# Side-chain replacements in an antibody Fv modelled against muconolactone delta-isomerase

Target, muconolactone delta-isomerase from Actinomycetes: MEFLVHIEVNWPPDGDPDERRRLAEAEMARGKELAQAGLMKRLWRIPGRWANWGLWEAPDATALHDAVASLPLWPWMTVEVHPVAVHPNDPPGYMS

Starting Fv: VH: EVQLVESGGGLVQPGGSLRLSCAASGFTSSTIVAHWVRQAPGKGLEWVAVVYRDESSANYADSVKGRFTISADTSKNTAYLQMNSLRAEDTAVYYCSRAELSILFYFTYWGQGTLVTVSS VL: DIQMTQSPSSLSASVGDRVTITCRASQDILLYLAWYQQKPGKAPKLLIYSADKLQSGVPSRFSGSRSGTDFTLTISSLQPEDFATYYCQQRNVIKSLWTFGQGTKVEIK

Folding the sequences together gives this model.
Amino acid sequence: MEFLVHIEVNWPPDGDPDERRRLAEAEMARGKELAQAGLMKRLWRIPGRWANWGLWEAPDATALHDAVASLPLWPWMTVEVHPVAVHPNDPPGYMS
Amino acid sequence: EVQLVESGGGLVQPGGSLRLSCAASGFTSSTIVAHWVRQAPGKGLEWVAVVYRDESSANYADSVKGRFTISADTSKNTAYLQMNSLRAEDTAVYYCSRAELSILFYFTYWGQGTLVTVSS
Amino acid sequence: DIQMTQSPSSLSASVGDRVTITCRASQDILLYLAWYQQKPGKAPKLLIYSADKLQSGVPSRFSGSRSGTDFTLTISSLQPEDFATYYCQQRNVIKSLWTFGQGTKVEIK
């Protein structure tokens, strides 16, 4: 199943900057691993925000949730999940 | 029922090569990350290698880097460990393991293990 | 590199005892720690993941906890089938490495 996932990171203004840097580094490494495993297919930066849209693939909603919740910055994330289905007008070759 | 079955273990001389296989069955998803974990006789567990779904992505423990190559054939649901330049310290039971998709960090499924003995 | 110090290396306890095993990480590993049980001649079995989450089918007498870089596996009332070696395992996401503790052998008196 495919999912469109919106993630925004809400880091507190008085948070420890060393912890933020360490968590951001771990987040990038974990994101790379999820992509290598085929769970995160695409990821787009939302300009001007610490936020992204992603195209994710998982067998069910529980697997998707656990994958997103495994991200190091999970405690500071606001997440929206939108399951998507096959559309007959999906243009051929755009993302293949 | 999920099953992992290792094969290809045996006796080999130092400097030799061996190829291990891990056949998987009963999995409902193809997005599973494959690992090898070894245990020398009377010793603890040591992670060896990982290969991801894209089959070109792999990583290795420093102790085997440059000598071992992990790979997978998704069409056969099988992972492999090519072991070259074997040393006496590579003697161990080799387990294949798969991480559950939702908790990719942990070794959820394990095979029975296959013994590799490296001696003169 | 992150080092895991597991203690004790072995212990003896009686049926019904509360048993505690500790893993200490050399640096912060967040919640990326698991606990495994291994019986002689068998593959390891996942008990606890994400520091404190019980794997499906594992008895509720097993629990995990975290205090900073100290992680604890607790068996609330030791049973005869709990005779085994226990390993902690951490995940270094940045270097894509997995590391086990040295193991703790639990013997029933």

The site is mostly helical. One face runs from target Arg22 to Ala37, another from Thr62 to Ser70, and loops add Gly38, Leu39, Leu71 and Pro72. Antibody residues are labelled HC (heavy chain) or LC (light chain) and numbered sequentially along each chain; residues without these labels belong to the target.

All structures and binding effects described here are computed, and none is measured in the laboratory. Each variant is built on and compared with the template, the best design up to that point.

## LC Arg91His

The predicted binding call for LC Arg91His is a gain. In CDR-L3, the arginine forms a salt bridge with target Glu33, whereas the histidine lies against that glutamate and hydrogen-bonds to it. LC Ser96 also gains a hydrogen bond to Glu33, while HC Tyr52 loses touch with it. A compact polar ring may fit here better than a long charged chain. This variant becomes the template.

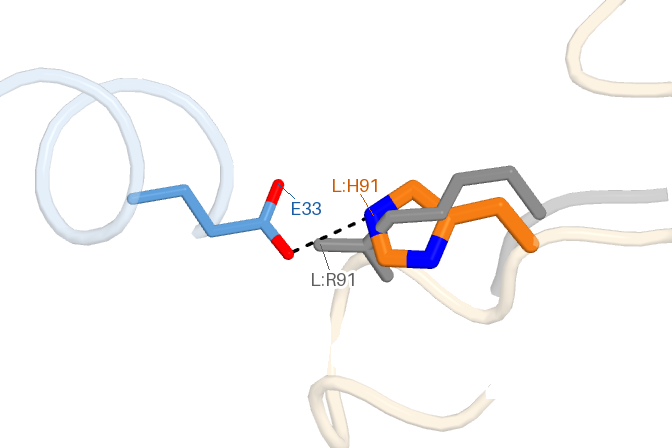
LC Arg91His beside target Glu33, with the old side chain gray, the new one orange and target residues blue. Dashes in these pictures mark polar contacts in a single prediction; some don't hold up in repeat predictions, and the text doesn't count them.

## HC Tyr52Asn/HC Asp54Trp/LC Tyr32Leu

The HC Tyr52Asn/HC Asp54Trp/LC Tyr32Leu variant is predicted to bind far more weakly than the template. In the template's CDR-H2, HC Tyr52 rests against target Gln36 and HC Asp54 grazes it. LC Tyr32, in CDR-L1, hydrogen-bonds to the backbone of target Ser70, which a leucine side chain cannot do. The variant has no reliable docked structure, so its contacts are unknown.

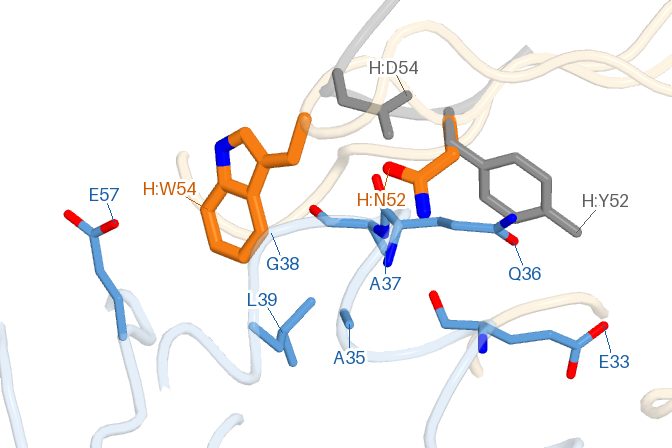
HC Asp54Trp and HC Tyr52Asn laid onto the template's pose, near target Glu33, Ala35 to Leu39 and Glu57.

## HC Asp54Ser/LC Tyr32Phe/LC Ile94Val

HC Asp54Ser/LC Tyr32Phe/LC Ile94Val is expected to weaken binding greatly. HC Asp54 has little contact to lose, and valine only shortens LC Ile94, which lies against target Glu25. Phenylalanine keeps the ring of LC Tyr32 but lacks the hydroxyl needed to bond with target Ser70. That is a plausible cause, although it is not isolated and the variant cannot be placed with confidence.

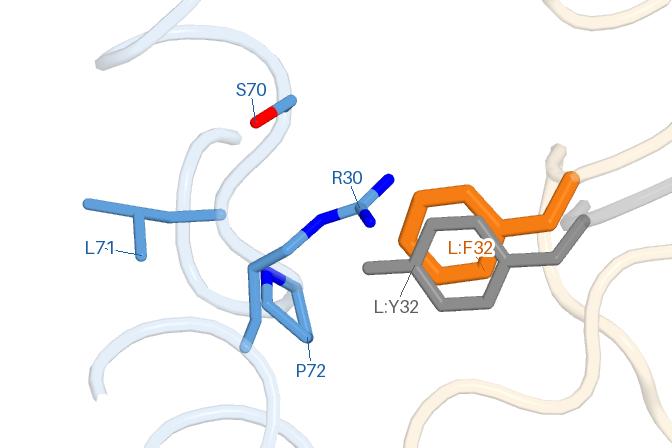
LC Tyr32Phe with target Arg30, Ser70, Leu71 and Pro72.

## HC Ser57Thr/HC Ser102Lys/LC His91Arg

For HC Ser57Thr/HC Ser102Lys/LC His91Arg, the computed call is a large loss of binding. The replacements add a methyl group against target Gln36, put a long cation where CDR-H3 skims target Asp66, and remove the histidine bonded to target Glu33. No dependable pose emerges. The starting design docks with LC Arg91, so the reversion alone seems insufficient to explain this.

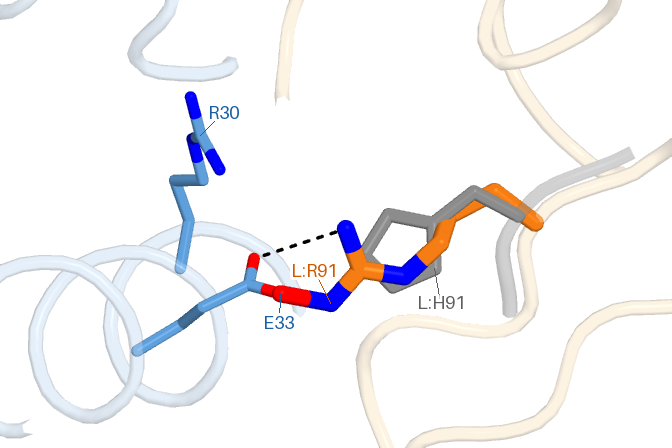
LC His91Arg with target Arg30 and Glu33.

## HC Ser56Asp/HC Phe105Ser/LC Ile94Val

The HC Ser56Asp/HC Phe105Ser/LC Ile94Val variant is predicted to bind more strongly than the template. HC Phe105, in CDR-H3, lies across target Arg30 and Glu33; the serine instead hydrogen-bonds to Arg30, a natural donor for its hydroxyl. LC Val94 keeps the contact with target Glu25 and adds Ala26. HC position 56 has no steady contact before or after.

Nearby, HC Tyr52 regains its hydrogen bond to target Glu33, and HC Arg53 meets target Gln36 and bonds to its backbone. LC Ser96 loses its bond to Glu33, and LC His91 keeps its bond but no longer nestles against that residue. The credit cannot be divided, and all three replacements enter the template.

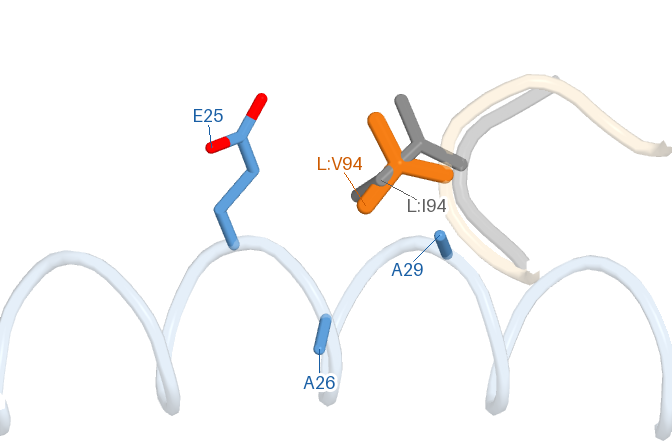
LC Ile94Val with target Glu25, Ala26 and Ala29.

## HC Thr31Ala/HC Ser102Asn/LC Ser96Pro

HC Thr31Ala/HC Ser102Asn/LC Ser96Pro is expected to reduce binding sharply. In the template, HC Thr31 of CDR-H1 touches target Ala37, HC Ser102 touches Ala63, and LC Ser96 only brushes Glu33. Alanine offers less surface, and proline may distort CDR-L3, but without a credible docked structure these remain conjectures.

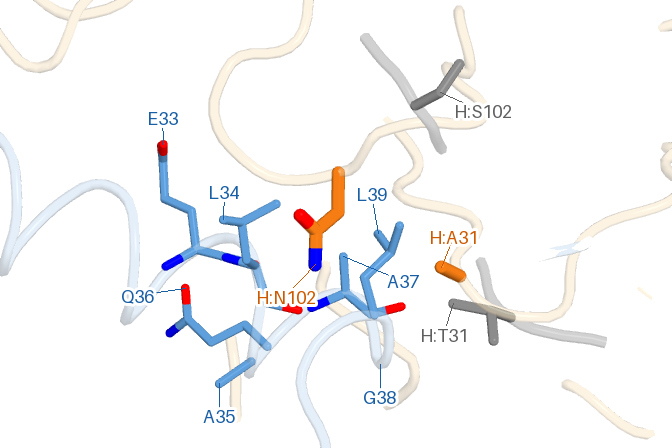
HC Ser102Asn and HC Thr31Ala laid onto the template's pose, with target Glu33 to Leu39.

## HC Ser105Ala/LC Tyr32Trp/LC Val93Pro

The modelled binding call for HC Ser105Ala/LC Tyr32Trp/LC Val93Pro is a large loss. It removes the hydroxyls that bond to target Arg30 and the Ser70 backbone. It also puts proline in place of the CDR-L3 valine that covers target Ala29 and Arg30. Any of these could matter, and the variant's position on the target is unresolved.

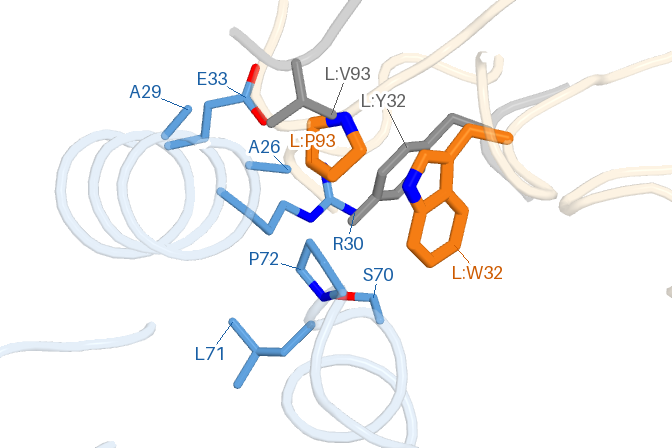
LC Tyr32Trp and LC Val93Pro laid onto the template's pose, near target Ala26, Ala29, Arg30, Glu33 and Ser70 to Pro72.

## HC Tyr52Trp/HC Leu101Ile/HC Ser105Thr

The HC Tyr52Trp/HC Leu101Ile/HC Ser105Thr variant is predicted to show much weaker binding than the template. HC Tyr52 bonds to target Glu33 and covers Gln36 and Ala37, HC Leu101 meets target Leu39, and HC Ser105 bonds to target Arg30. Each replacement preserves the broad chemistry while changing the shape. No trustworthy pose results, and the old contacts do not identify the cause.

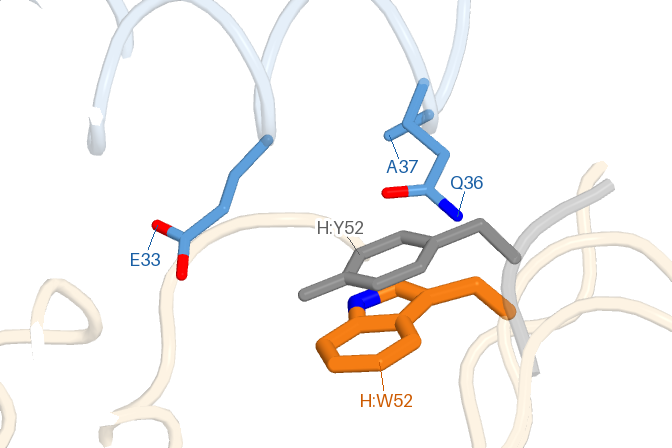
HC Tyr52Trp with target Glu33, Gln36 and Ala37.

## HC Leu101Ile

HC Leu101Ile alone is expected to leave binding about as it is. This CDR-H3 position keeps its hydrophobic contact with target Leu39 and now reaches Pro59, while HC Leu104 loses contact with target Glu33. Either aliphatic isomer appears to suit the patch, so isoleucine by itself is unlikely to explain the preceding loss. The template keeps leucine.

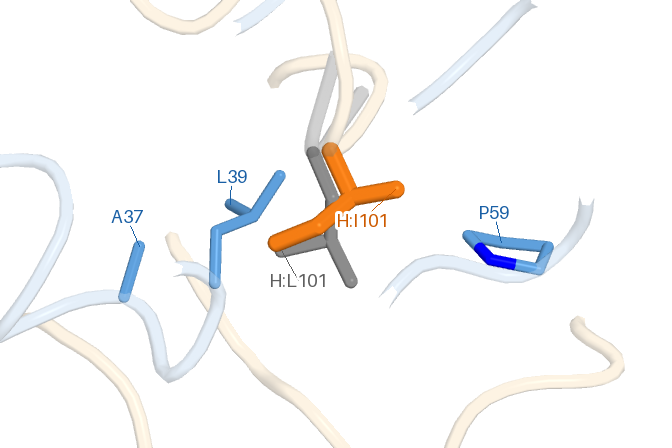
HC Leu101Ile with target Ala37, Leu39 and Pro59.

## HC Arg53Ser/HC Ser105Ile/LC Leu30Phe

The predicted call for HC Arg53Ser/HC Ser105Ile/LC Leu30Phe is a steep loss of binding. In the template, HC Arg53 bonds to the backbone of target Ala35 and Gln36, and LC Leu30 sits against target Leu23 and Pro72. Serine has far less reach than arginine, phenylalanine needs more room than leucine, and isoleucine cannot keep the HC Ser105 bond to target Arg30. With the docking uncertain, these effects cannot be separated.

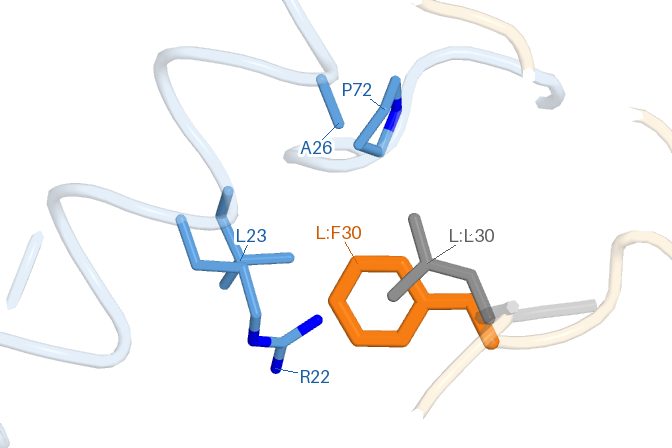
LC Leu30Phe laid onto the template's pose, with target Arg22, Leu23, Ala26 and Pro72.

## HC Thr31Ser/LC Tyr32Leu/LC Val93Thr

The HC Thr31Ser/LC Tyr32Leu/LC Val93Thr variant is computed to bind much less well than the template. It trims a methyl group beside target Ala37, again removes the bond to the Ser70 backbone, and makes the side chain over target Ala29 and Arg30 more polar. Threonine resembles valine in shape, but its hydroxyl may be costly to bury. No reliable complex is available to check this.

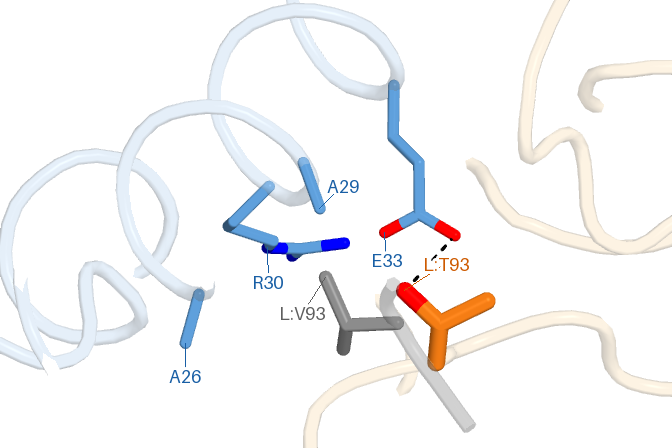
LC Val93Thr with target Ala26, Ala29, Arg30 and Glu33.

## HC Tyr52Trp/HC Ser105Thr/LC His91Asn

HC Tyr52Trp/HC Ser105Thr/LC His91Asn is expected to weaken binding severely. It alters both HC Tyr52 and LC His91, which hydrogen-bond to target Glu33, along with the serine bonded to target Arg30. The new side chains can all form hydrogen bonds, though with different geometry. The variant does not settle convincingly on the target, leaving the cause open.

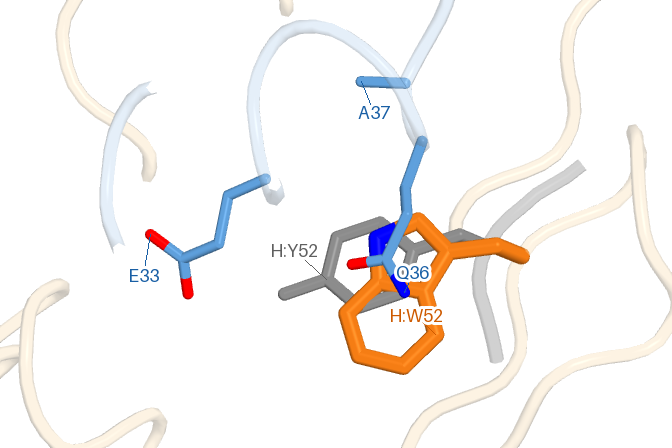
HC Tyr52Trp laid onto the template's pose, with target Glu33, Gln36 and Ala37.

## HC Ser105Thr/LC Tyr32Phe/LC His91Ser

The computed binding call for HC Ser105Thr/LC Tyr32Phe/LC His91Ser is a large loss. The original side chains bond to target Arg30, Ser70 and Glu33, respectively. Phenylalanine has no hydroxyl, and serine may be too short to replace histidine. The pose is again uncertain. Threonine at HC 105 recurs in such losses, perhaps because its methyl group crowds the site, but it never appears alone.

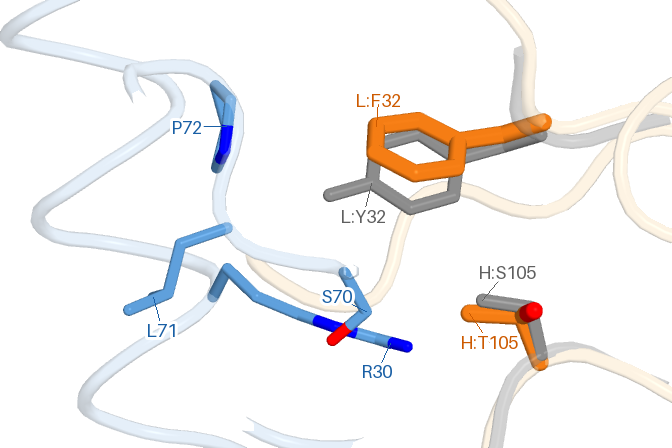
LC Tyr32Phe and HC Ser105Thr laid onto the template's pose, with target Arg30, Ser70, Leu71 and Pro72.

## HC Ser30Asn/HC Tyr52Trp/HC Ser102Arg

The HC Ser30Asn/HC Tyr52Trp/HC Ser102Arg variant is predicted to show stronger binding than the template. HC Ser102 touches only target Ala63, whereas the arginine extends along Thr62, Ala63 and Asp66 and forms a salt bridge with Asp66. HC Trp52 covers target Glu33, Gln36 and Ala37 as the tyrosine does, but without the hydrogen bond. HC position 30 makes no steady contact in either form.

HC Arg53 loses its bond to the target Gln36 backbone, and HC Leu104 its contact with target Glu33. The salt bridge may drive the gain, but it is not isolated, and the earlier loss with lysine here suggests that charge is no guarantee. Tryptophan at HC 52 appears acceptable, which casts more suspicion on its earlier companion, HC Ser105Thr. All three replacements are carried forward.

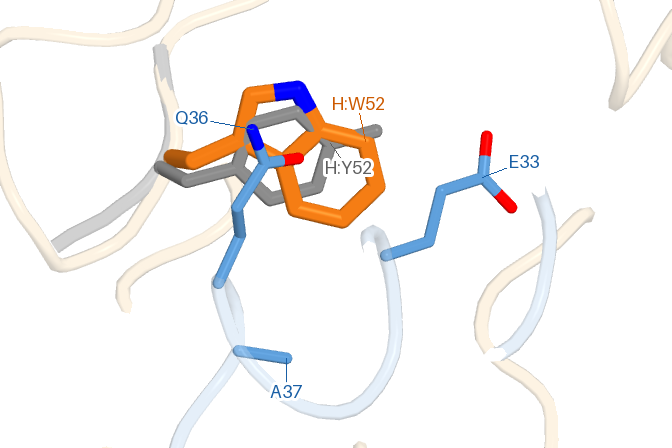
HC Tyr52Trp with target Glu33, Gln36 and Ala37.

## HC Ser57Tyr/LC Asp28Thr/LC Val93Asn

HC Ser57Tyr/LC Asp28Thr/LC Val93Asn is expected to weaken binding greatly. HC Tyr57 still touches target Gln36 but lacks the serine's hydrogen bond. LC Asp28, in CDR-L1, forms a salt bridge with target Arg22, while the neutral threonine makes no lasting contact. LC Asn93 trades the valine's cover of target Ala29 and Arg30 for a bond to the Ala26 backbone.

LC Tyr32 gains a bond to target Arg30, and HC Arg102 leaves target Thr62. The new hydrogen bonds apparently do not repay the lost charge pairing and nonpolar contact.

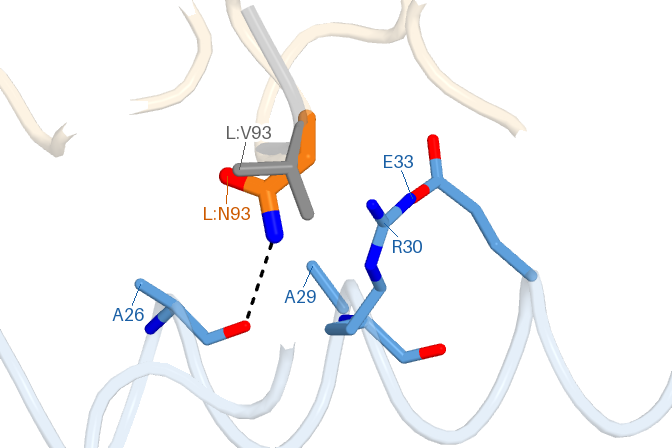
LC Val93Asn with target Ala26, Ala29, Arg30 and Glu33.

## HC Leu101Phe/HC Leu104Phe/LC Leu30His

The predicted binding call for HC Leu101Phe/HC Leu104Phe/LC Leu30His is a heavy loss. In the template, HC Leu101 meets target Leu39, HC Leu104 sits among target Leu34, Ala37 and Leu39, and LC Leu30 touches target Pro72. Rigid rings may fit these nonpolar surfaces less well than leucine, though no dependable pose is obtained to show a clash.

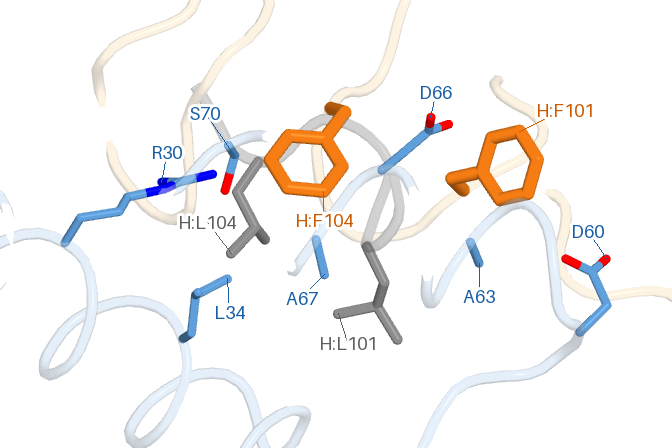
HC Leu104Phe and HC Leu101Phe with target Arg30, Leu34, Asp60, Ala63, Asp66, Ala67 and Ser70.

## HC Asn30Leu/HC Ser105Glu/LC Tyr32Leu

The HC Asn30Leu/HC Ser105Glu/LC Tyr32Leu variant is predicted to bind far more weakly than the template. HC Leu30 reaches target Glu57, Ala58 and Pro59, where the asparagine has no steady contact. HC Glu105 lies against target Arg30 and replaces the serine's hydrogen bond with a salt bridge. HC Thr31 gains a bond to the target Ala37 backbone, and HC Leu101 reaches Pro59.

However, LC Leu32 loses the bond to target Ser70 and makes no steady contact, HC Arg102 leaves target Thr62, and HC Leu104 leaves target Leu34. The added contacts apparently fail to compensate, and the template stands.

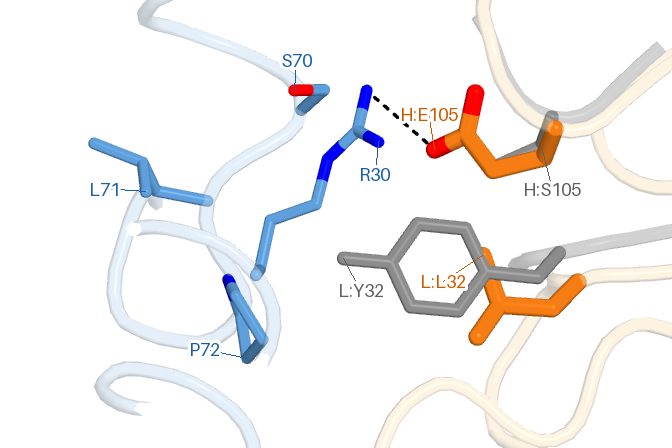
HC Ser105Glu and LC Tyr32Leu with target Arg30, Ser70, Leu71 and Pro72.

## The final design

The best design overall carries HC Ser30Asn/Tyr52Trp/Ser56Asp/Ser102Arg/Phe105Ser and LC Arg91His/Ile94Val. It is predicted to bind far better than the starting Fv, with moderate confidence in the modelled interface.

Final Fv: VH: EVQLVESGGGLVQPGGSLRLSCAASGFTSNTIVAHWVRQAPGKGLEWVAVVWRDEDSANYADSVKGRFTISADTSKNTAYLQMNSLRAEDTAVYYCSRAELRILSYFTYWGQGTLVTVSS VL: DIQMTQSPSSLSASVGDRVTITCRASQDILLYLAWYQQKPGKAPKLLIYSADKLQSGVPSRFSGSRSGTDFTLTISSLQPEDFATYYCQQHNVVKSLWTFGQGTKVEIK

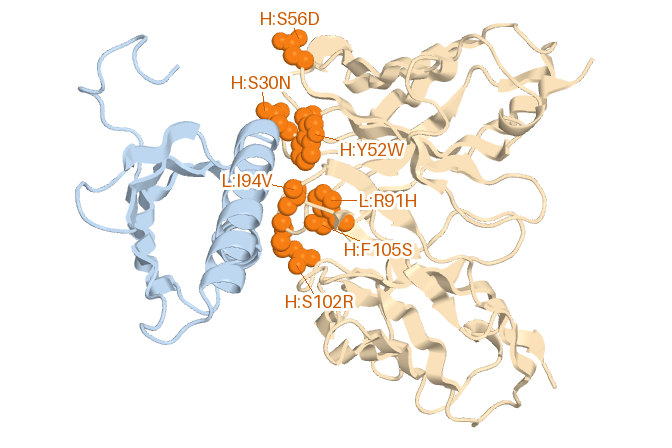
The final complex, with the target pale blue, the Fv pale orange and side chains that differ from the start as orange spheres.

## What the target wants from a binder

The predictions favor polar partners along the target's helices: histidine at LC 91 for Glu33, serines at HC 105 and HC 57 for Arg30 and Gln36, aspartate at LC 28 for Arg22, and arginine at HC 102 for Asp66. They also favor tyrosine at LC 32, bonded to the Ser70 backbone; every variant that replaces it is predicted to bind far worse. Among these preferences, only LC His91 is supported by a single replacement.

Between the polar contacts, the models favor aliphatic side chains: leucine or isoleucine at HC 101 against target Leu39, leucine at HC 104 by Leu34, Ala37 and Leu39, leucine at LC 30 against Pro72, and valines at LC 93 and 94 over Glu25, Ala26, Ala29 and Arg30. HC Val33 meets target Ala37, and a large aromatic at HC 52 covers Glu33, Gln36 and Ala37.

The predictions argue against removing the LC Tyr32 hydroxyl, placing branched side chains at HC 105, putting rings in place of the contacting leucines, and introducing proline or a polar residue at LC 93. These cautions come from combined replacements, and an added hydrogen bond or salt bridge does not by itself ensure better predicted binding.